# Editing a minibinder against a chytrid ubiquitin-like protein

The target is a ubiquitin-like domain-containing protein from Chytridiomycetes, possibly just one domain of it.

Target sequence: MASMYLRVKRQKTTWFVEAQPQDTVQQLKTKLATTLNREKDAKDLRLQVPGKQPGTYSPLDDTAVLEQIGLVDDAVVYLSFWIAGQSNPSDGKWEPVEVPDFEPLNDEEGVEEGGSGKGKAAA

Starting minibinder: SYYLPLDLEEELYPRLKKDFKSPKSVAEFVRKEYGVEALELTKYYVRFKVKDKKGEEFTVTVVMNPN

Here is the predicted structure of the unmutated complex.
């Protein structure tokens, strides 16, 4: 009955994905794959949440039901692509999670002009 | 004092569950309220290319259930 939206993040890309609490991770991956112009199948996607240790991430099982693993409305999950090997596809690896730090970018963050070419201009 | 690079996230997200029934309706809202044309619009999703305060490009995609 009630839908929810999940925030799926990869680098500078965010998906707001409508989902049902009873959906599986596999179903979520299938929806995401449809937005990738068929360049990726669901099997090429990995969804992860922050792990127990800081800076680590835990992949979610494809068969997991979203509500049972605690994914509720407004939850954030992280997406990685399988990067196939150029010569041998089986030599690929999963893209690491690269979460952009939210930094308050402002003129007064301290140092404006140091060695950076761009920071020397303004106030 | 900077907000998140995805400003649409702060204003669009609360409305998704109540105001929009289709990707097209999202596209019309975003164009009207923010002046951002959809990069891609299909029956199932709508995609936007958005720049943050620093001019860096971001992509936001809203994926909706068919119905």
């Amino acid at each position: 009955m009630a839908s929810m939206y999940l925030r799926v993040k990869r680098q500078k890309t965010t998906w707001f994905v409508e989902a049902q609490p009873q959906d599986t991770v596999q179903q979520l991956k299938t929806k995401l794959a449809t937005t990738l112009n068929r360049e990726k199948d669901a099997k090429d996607l990995r969804l992860q949440v922050p792990g127990k240790q800081p800076g680590t991430y835990s992949p979610l099982d494809d068969t997991a039901v979203l509500e049972q693993i605690g994914l509720v409305d407004d939850a954030v999950v992280y997406l990685s692509f399988w990067i196939a090997g150029q010569s041998n596809p089986s030599d690929g690896k999963w893209e690491p999670v690269e979460v952009p730090d939210f930094e308050p970018l402002n003129d007064e963050e301290g140092v404006e002009e140091g060695g950076s070419g761009k920071g020397k201009a303004a106030a | 004092s900077y907000y998140l690079p995805l400003d649409l996230e702060e204003e669009l997200y609360p409305r998704l569950k109540k105001d929009f029934k289709s990707p097209k309706s999202v596209a019309e809202f975003v164009r009207k309220e923010y002046g951002v044309e959809a990069l891609e619009l299909t029956k199932y999703y709508v995609r936007f290319k958005v720049k943050d305060k620093k001019g860096e490009e971001f992509t936001v995609t809203v994926v909706m259930n068919p119905n």

All structures and effects on binding here were computed from predictions of the interface, and none was measured.

## Strand 3 and its neighbors

The first trial, Y2W + V63N, lowered predicted affinity. Binder position 2 had no steady contact either way. On strand 3, N63 kept valine's backbone hydrogen bonds to target F16 and E18, stayed against V17 and reached T35. However, the pose shifted, and the binder's Y13 and K17 left target Y5. A polar amide may be a poor fit beside V17.

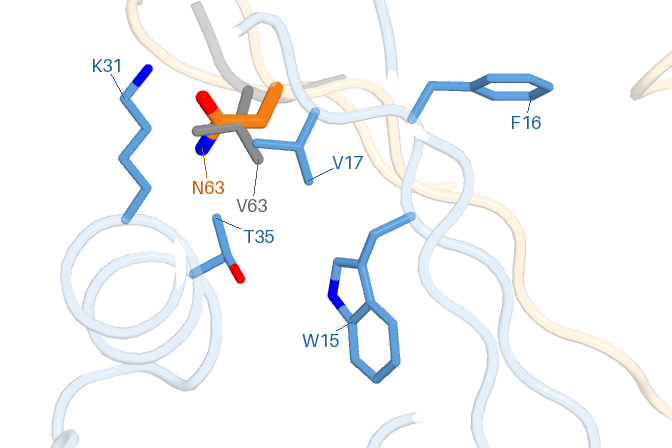
V63N near target W15, V17 and T35, with the old side chain in gray, the new one in orange and target residues in blue. Here and below, any dashes link polar atoms that lie close in one sampled model; some don't hold up in repeat predictions, and the text doesn't count them.

Y3Q + E56I + E57T left predicted affinity about the same, so the starting design remained the baseline. I56 traded a salt bridge with target K12 for side-chain packing, while position 57 only grazed that lysine and position 3 made no lasting contact. The salt bridge looked replaceable.

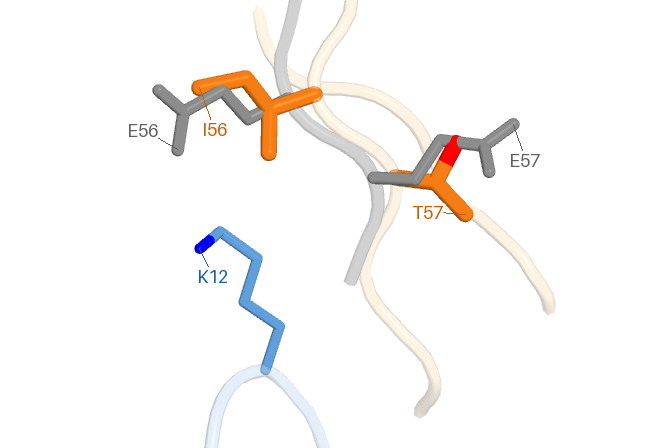
E56I and E57T beside target K12.

K54Y + V63I brought a predicted gain and became the baseline. Isoleucine kept the backbone bonds and the contact with target V17, and its extra carbon extended the packing to W15, K31, L32 and T35. Better filling of this largely nonpolar patch between the target's strand and helix is the likely explanation, as position 54 had no steady contact before or after.

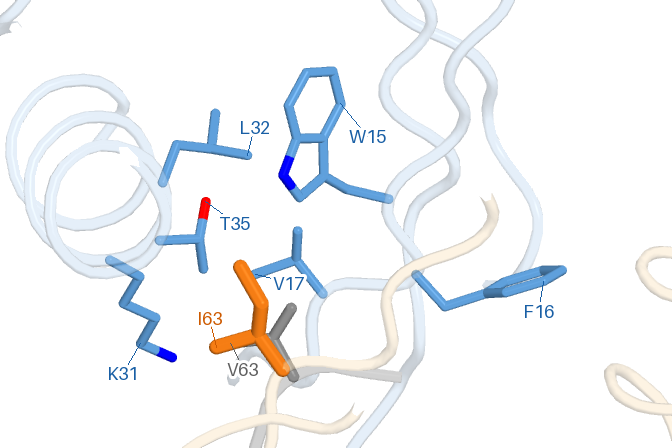
V63I among target W15, V17, K31, L32 and T35.

## Helix 1 and the paired strands

With Y13H + V30M + F58W, predicted affinity held level, and the baseline stayed. On helix 1, histidine preserved tyrosine's hydrogen bond to target D73 but let go of F16, which the binder's L12 picked up. W58 added target P100 to its contact with K12, and position 30 lay outside the interface.

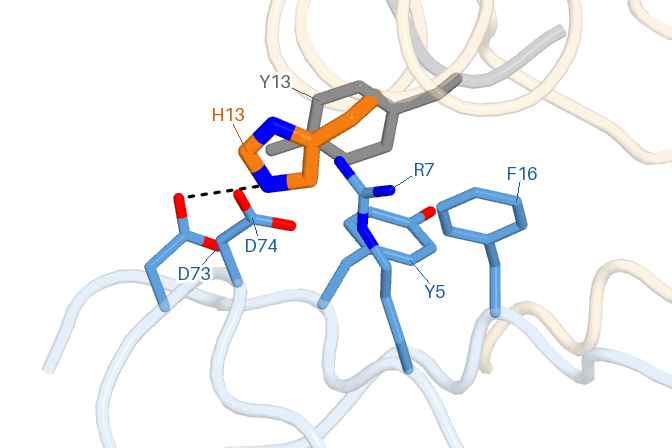
Y13H near target F16, D73 and D74.

L6K + Y13H also produced no clear predicted change and was not kept. This time H13 rested against target F16 and hydrogen-bonded to D74 in place of D73, suggesting that either polar ring could serve beside these aspartates. Neither residue at binder position 6 engaged the target.

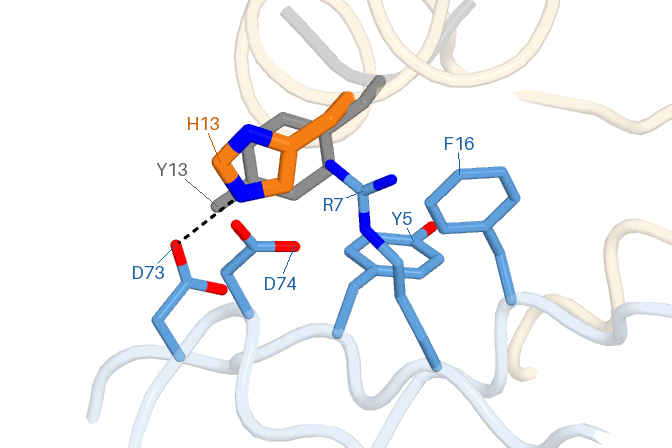
Y13H with target F16, D73 and D74.

L6K + T61V gave a predicted loss. Valine, shaped like threonine but lacking its hydroxyl, kept strand 3's backbone bonds to target T14 and F16, stayed against W15 and added T35. K6 again made no steady contact. The contacts did not explain the drop.

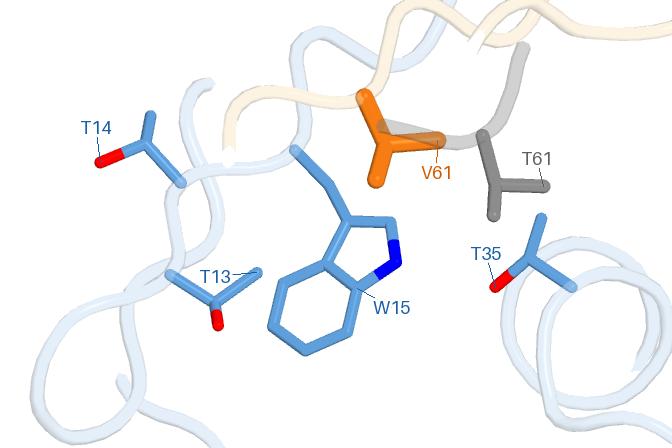
T61V beside target T14, W15 and T35.

Predicted affinity rose with D7N + K49I + T61V, which became the baseline. V61 kept threonine's contacts, and position 49 remained off the interface. The pose shifted, and the target's C-terminal tail became engaged: binder N7, V50 and D52 met target F102, while binder L4 formed a backbone bond with L105.

Removing a charge at position 7 may have made it a better neighbor for the phenylalanine in this acidic tail. No edit could be credited alone, though, and T61V had just appeared in a predicted loss.

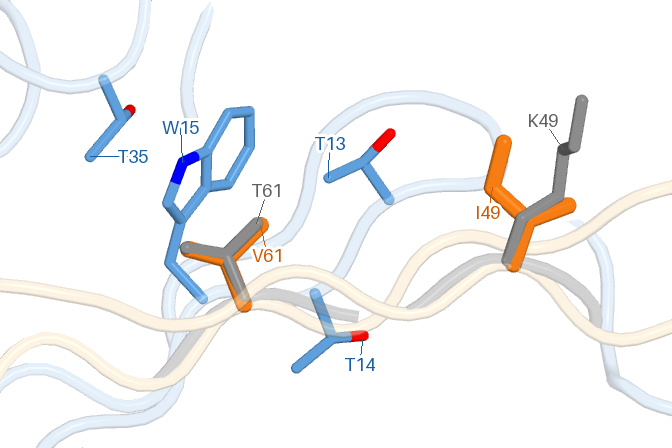
T61V and K49I with target T14, W15 and T35, the old binder laid onto the new pose.

Y13H + Y45F + F58W made little difference to predicted affinity and was set aside. H13 hydrogen-bonded to target R7 and D74, and F45 leaned on T35 as tyrosine had. Like phenylalanine, W58 lay against target K12 and the tail's P100, D101 and F102. Binder L4 lost its bond to L105, so that link seemed dispensable.

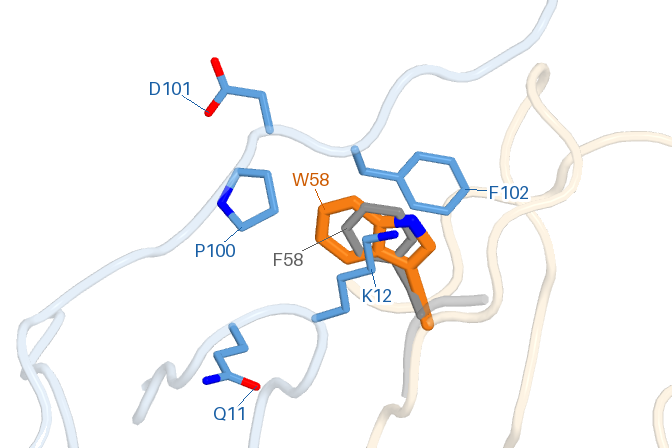
F58W against target K12, P100, D101 and F102.

## Position 61, beside target W15

K51M + D52K + V61F caused a large predicted loss. F61 kept the backbone bonds and spread from target W15 to T13 and T35, but the pose moved. M51 lost a faint touch on target F102, and K52 gave up aspartate's contacts with F102 and E103. Either the bulky ring or the changes facing the tail could have been responsible.

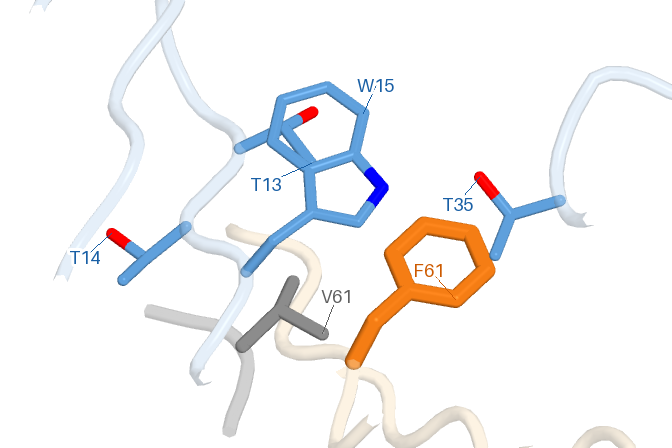
V61F near target T13, W15 and T35.

For E10A + V61L, predicted affinity was lower. Alanine removed helix 1's salt bridge from position 10 to target R7. Leucine retained valine's contacts and added target T35, although it generally suits a strand less well than the β-branched valine. Both edits were plausible contributors.

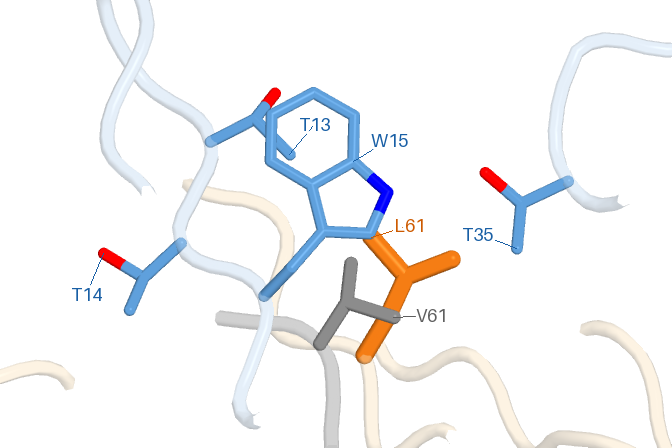
V61L beside target W15 and T35.

E33V + K53R + V61R sent predicted affinity sharply down. The binder's K53 had held the tail through a backbone bond to target E103, packing with E103 and L105, and a salt bridge to D107. Arginine kept none of this despite its matching charge. R61 reached the backbone of target T35, while binder R47 lost its own bond there. Position 33 was away from the target, so the arginines were the likelier causes.

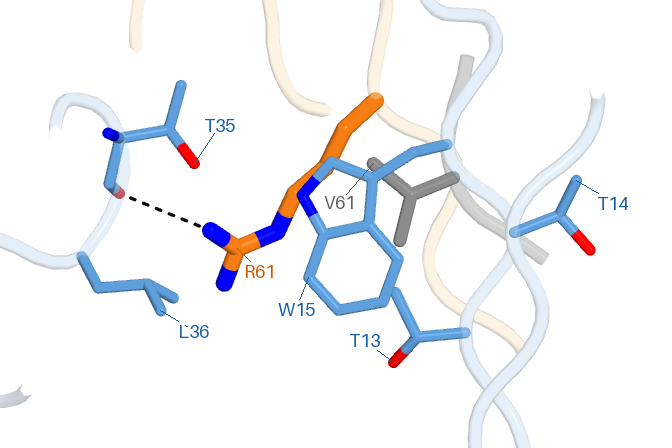
V61R among target T13, W15, T35 and L36.

## Helix 1 and the loops flanking strand 3

A large predicted loss followed E10N + L16F + Y54L. Neutral N10 dropped the salt bridge to target R7, and L54 lost the contact that tyrosine had by now made with target E103. The binder's new phenylalanine met target Y5 and F16, just as leucine had. Weaker holds on R7 and the tail may have added up.

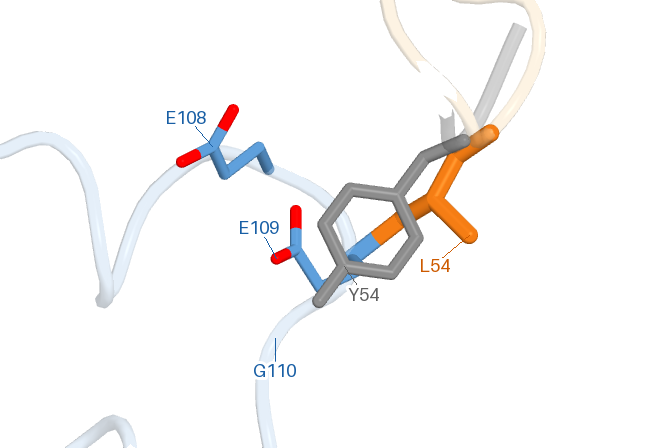
Y54L with target E108, E109 and G110, the old binder laid onto the new pose.

Predicted affinity was also far lower with Y13F + F58M + M64F, and the pose shifted. Lacking a hydroxyl, binder F13 could not hydrogen-bond to target D73. M58 kept target K12 but lost P100, D101 and F102, and F64 only brushed target Y5, where methionine had nestled. The tolerated swaps at 13 and 58 had preserved a polar ring and an aromatic ring, respectively, so those features probably mattered.

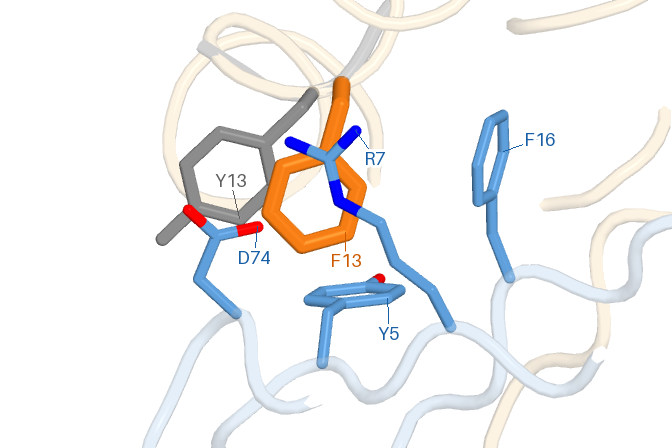
Y13F near target Y5, R7, F16 and D74, the old binder laid onto the new pose.

S1Y + E9M + I63D led to a steep predicted loss. Binder M9 forfeited glutamate's salt bridges to target R7 and K9 and its hydrogen bond to T14. D63 hydrogen-bonded to target T35 but lost W15, L32 and the backbone bond to E18, and the pose changed. Position 1 stayed free. Losing the charge pairs and putting an acid into a nonpolar patch were both likely costs.

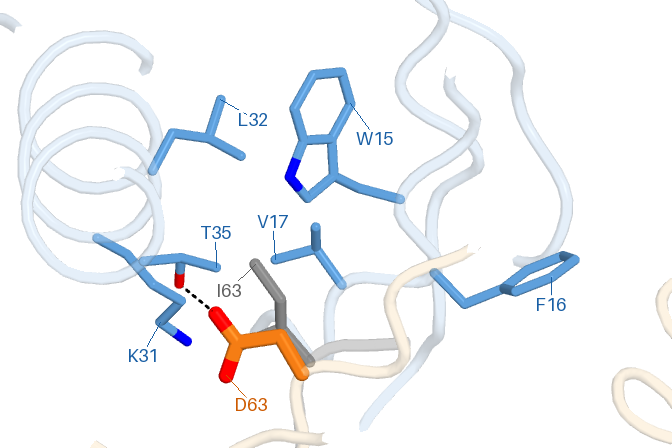
I63D among target W15, V17, L32 and T35.

Y2F + E10R + N65G came out as a predicted loss, with a shifted pose. Reversing the charge at binder position 10 broke the salt bridge to target R7. G65 kept a backbone bond to target E18, but had no side chain to rest against it or hydrogen-bond to K31. Either loss could have mattered, while position 2 still had no steady partner.

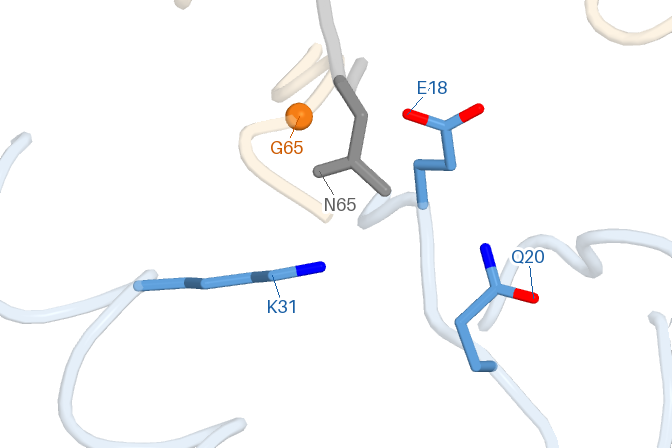
N65G near target E18, Q20 and K31.

L6E + N65D reduced predicted affinity greatly. D65 formed a salt bridge with target K31 but placed its negative charge close to E18. E6 lost leucine's light touch on target F102 and P104, and the binder's N7 and V50 also left F102. Repulsion from E18, the acidic tail or both may have outweighed the new bridge.

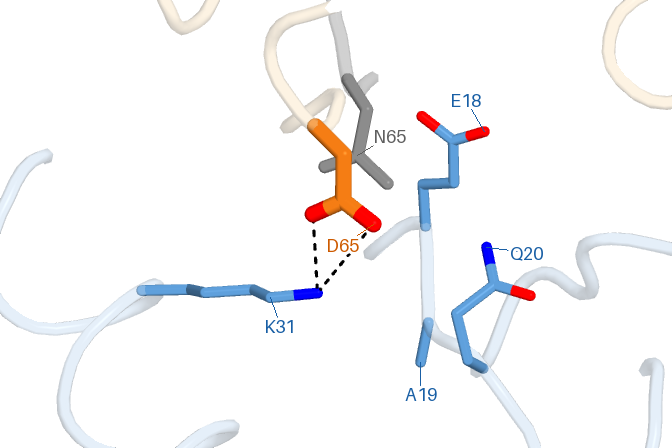
N65D with target E18, Q20 and K31.

E10K + Y13H yielded lower predicted affinity. Binder K10 paired with target E109 instead of R7, and the pose shifted. H13 kept the hydrogen bond to target D73 but lost contact with R7. Since Y13H had appeared in three neutral trials, the charge reversal was the stronger suspect.

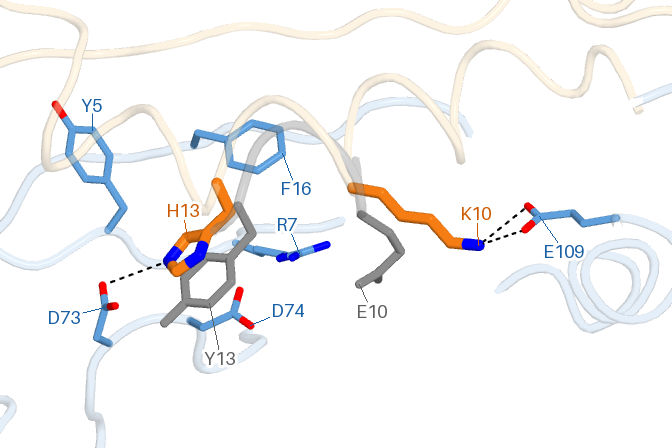
Y13H and E10K with target R7, F16, D73, D74 and E109.

## The interface as a whole

The best design came from the seventh trial and carried D7N + K49I + K54Y + T61V + V63I. Its predicted affinity was far higher than the starting design's, and its interface was modelled with confidence.

Final sequence: SYYLPLNLEEELYPRLKKDFKSPKSVAEFVRKEYGVEALELTKYYVRFIVKDKYGEEFTVVVIMNPN

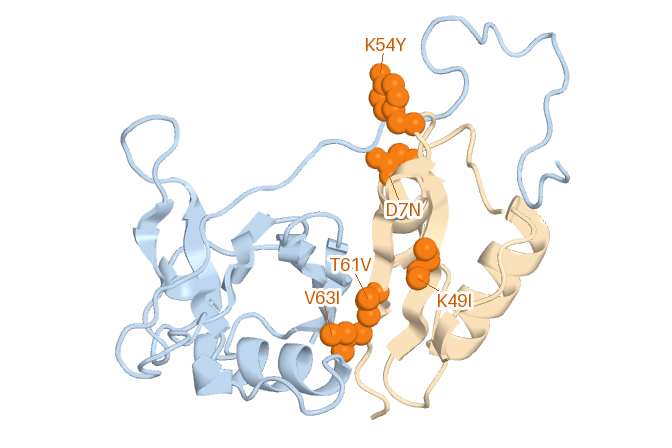
The final complex, with the target in pale blue, the binder in pale orange and side chains that differ from the start as orange spheres.

The predictions favored a binder strand whose positions 59, 61 and 63 paired backbone to backbone with target K12 through E18. Isoleucine suited 63, facing target W15, V17 and L32, whereas asparagine and aspartate appeared only in predicted losses. So did leucine, phenylalanine and arginine at 61, which argued for a compact, β-branched residue there. Just past the strand, neutral N65 suited the mixed charges of target E18 and K31 better than glycine or an acid seemed to.

On helix 1, the predictions favored glutamates at 9 and 10 facing the target's basic R7 and K9. Every trial that replaced either lowered predicted affinity. Position 13 seemed to need a hydrogen-bonding ring, tyrosine or histidine, beside target D73 and D74.

For the target's tail, they favored an aromatic residue at binder position 58, together with N7, D52, K53 and Y54 around target F102 to D107, and no acid at position 6. Because edits always came in groups, these preferences remain inferences, but the clearest things to avoid were polar residues in the patch at 63, broken charge pairs with R7 and edits that released the tail.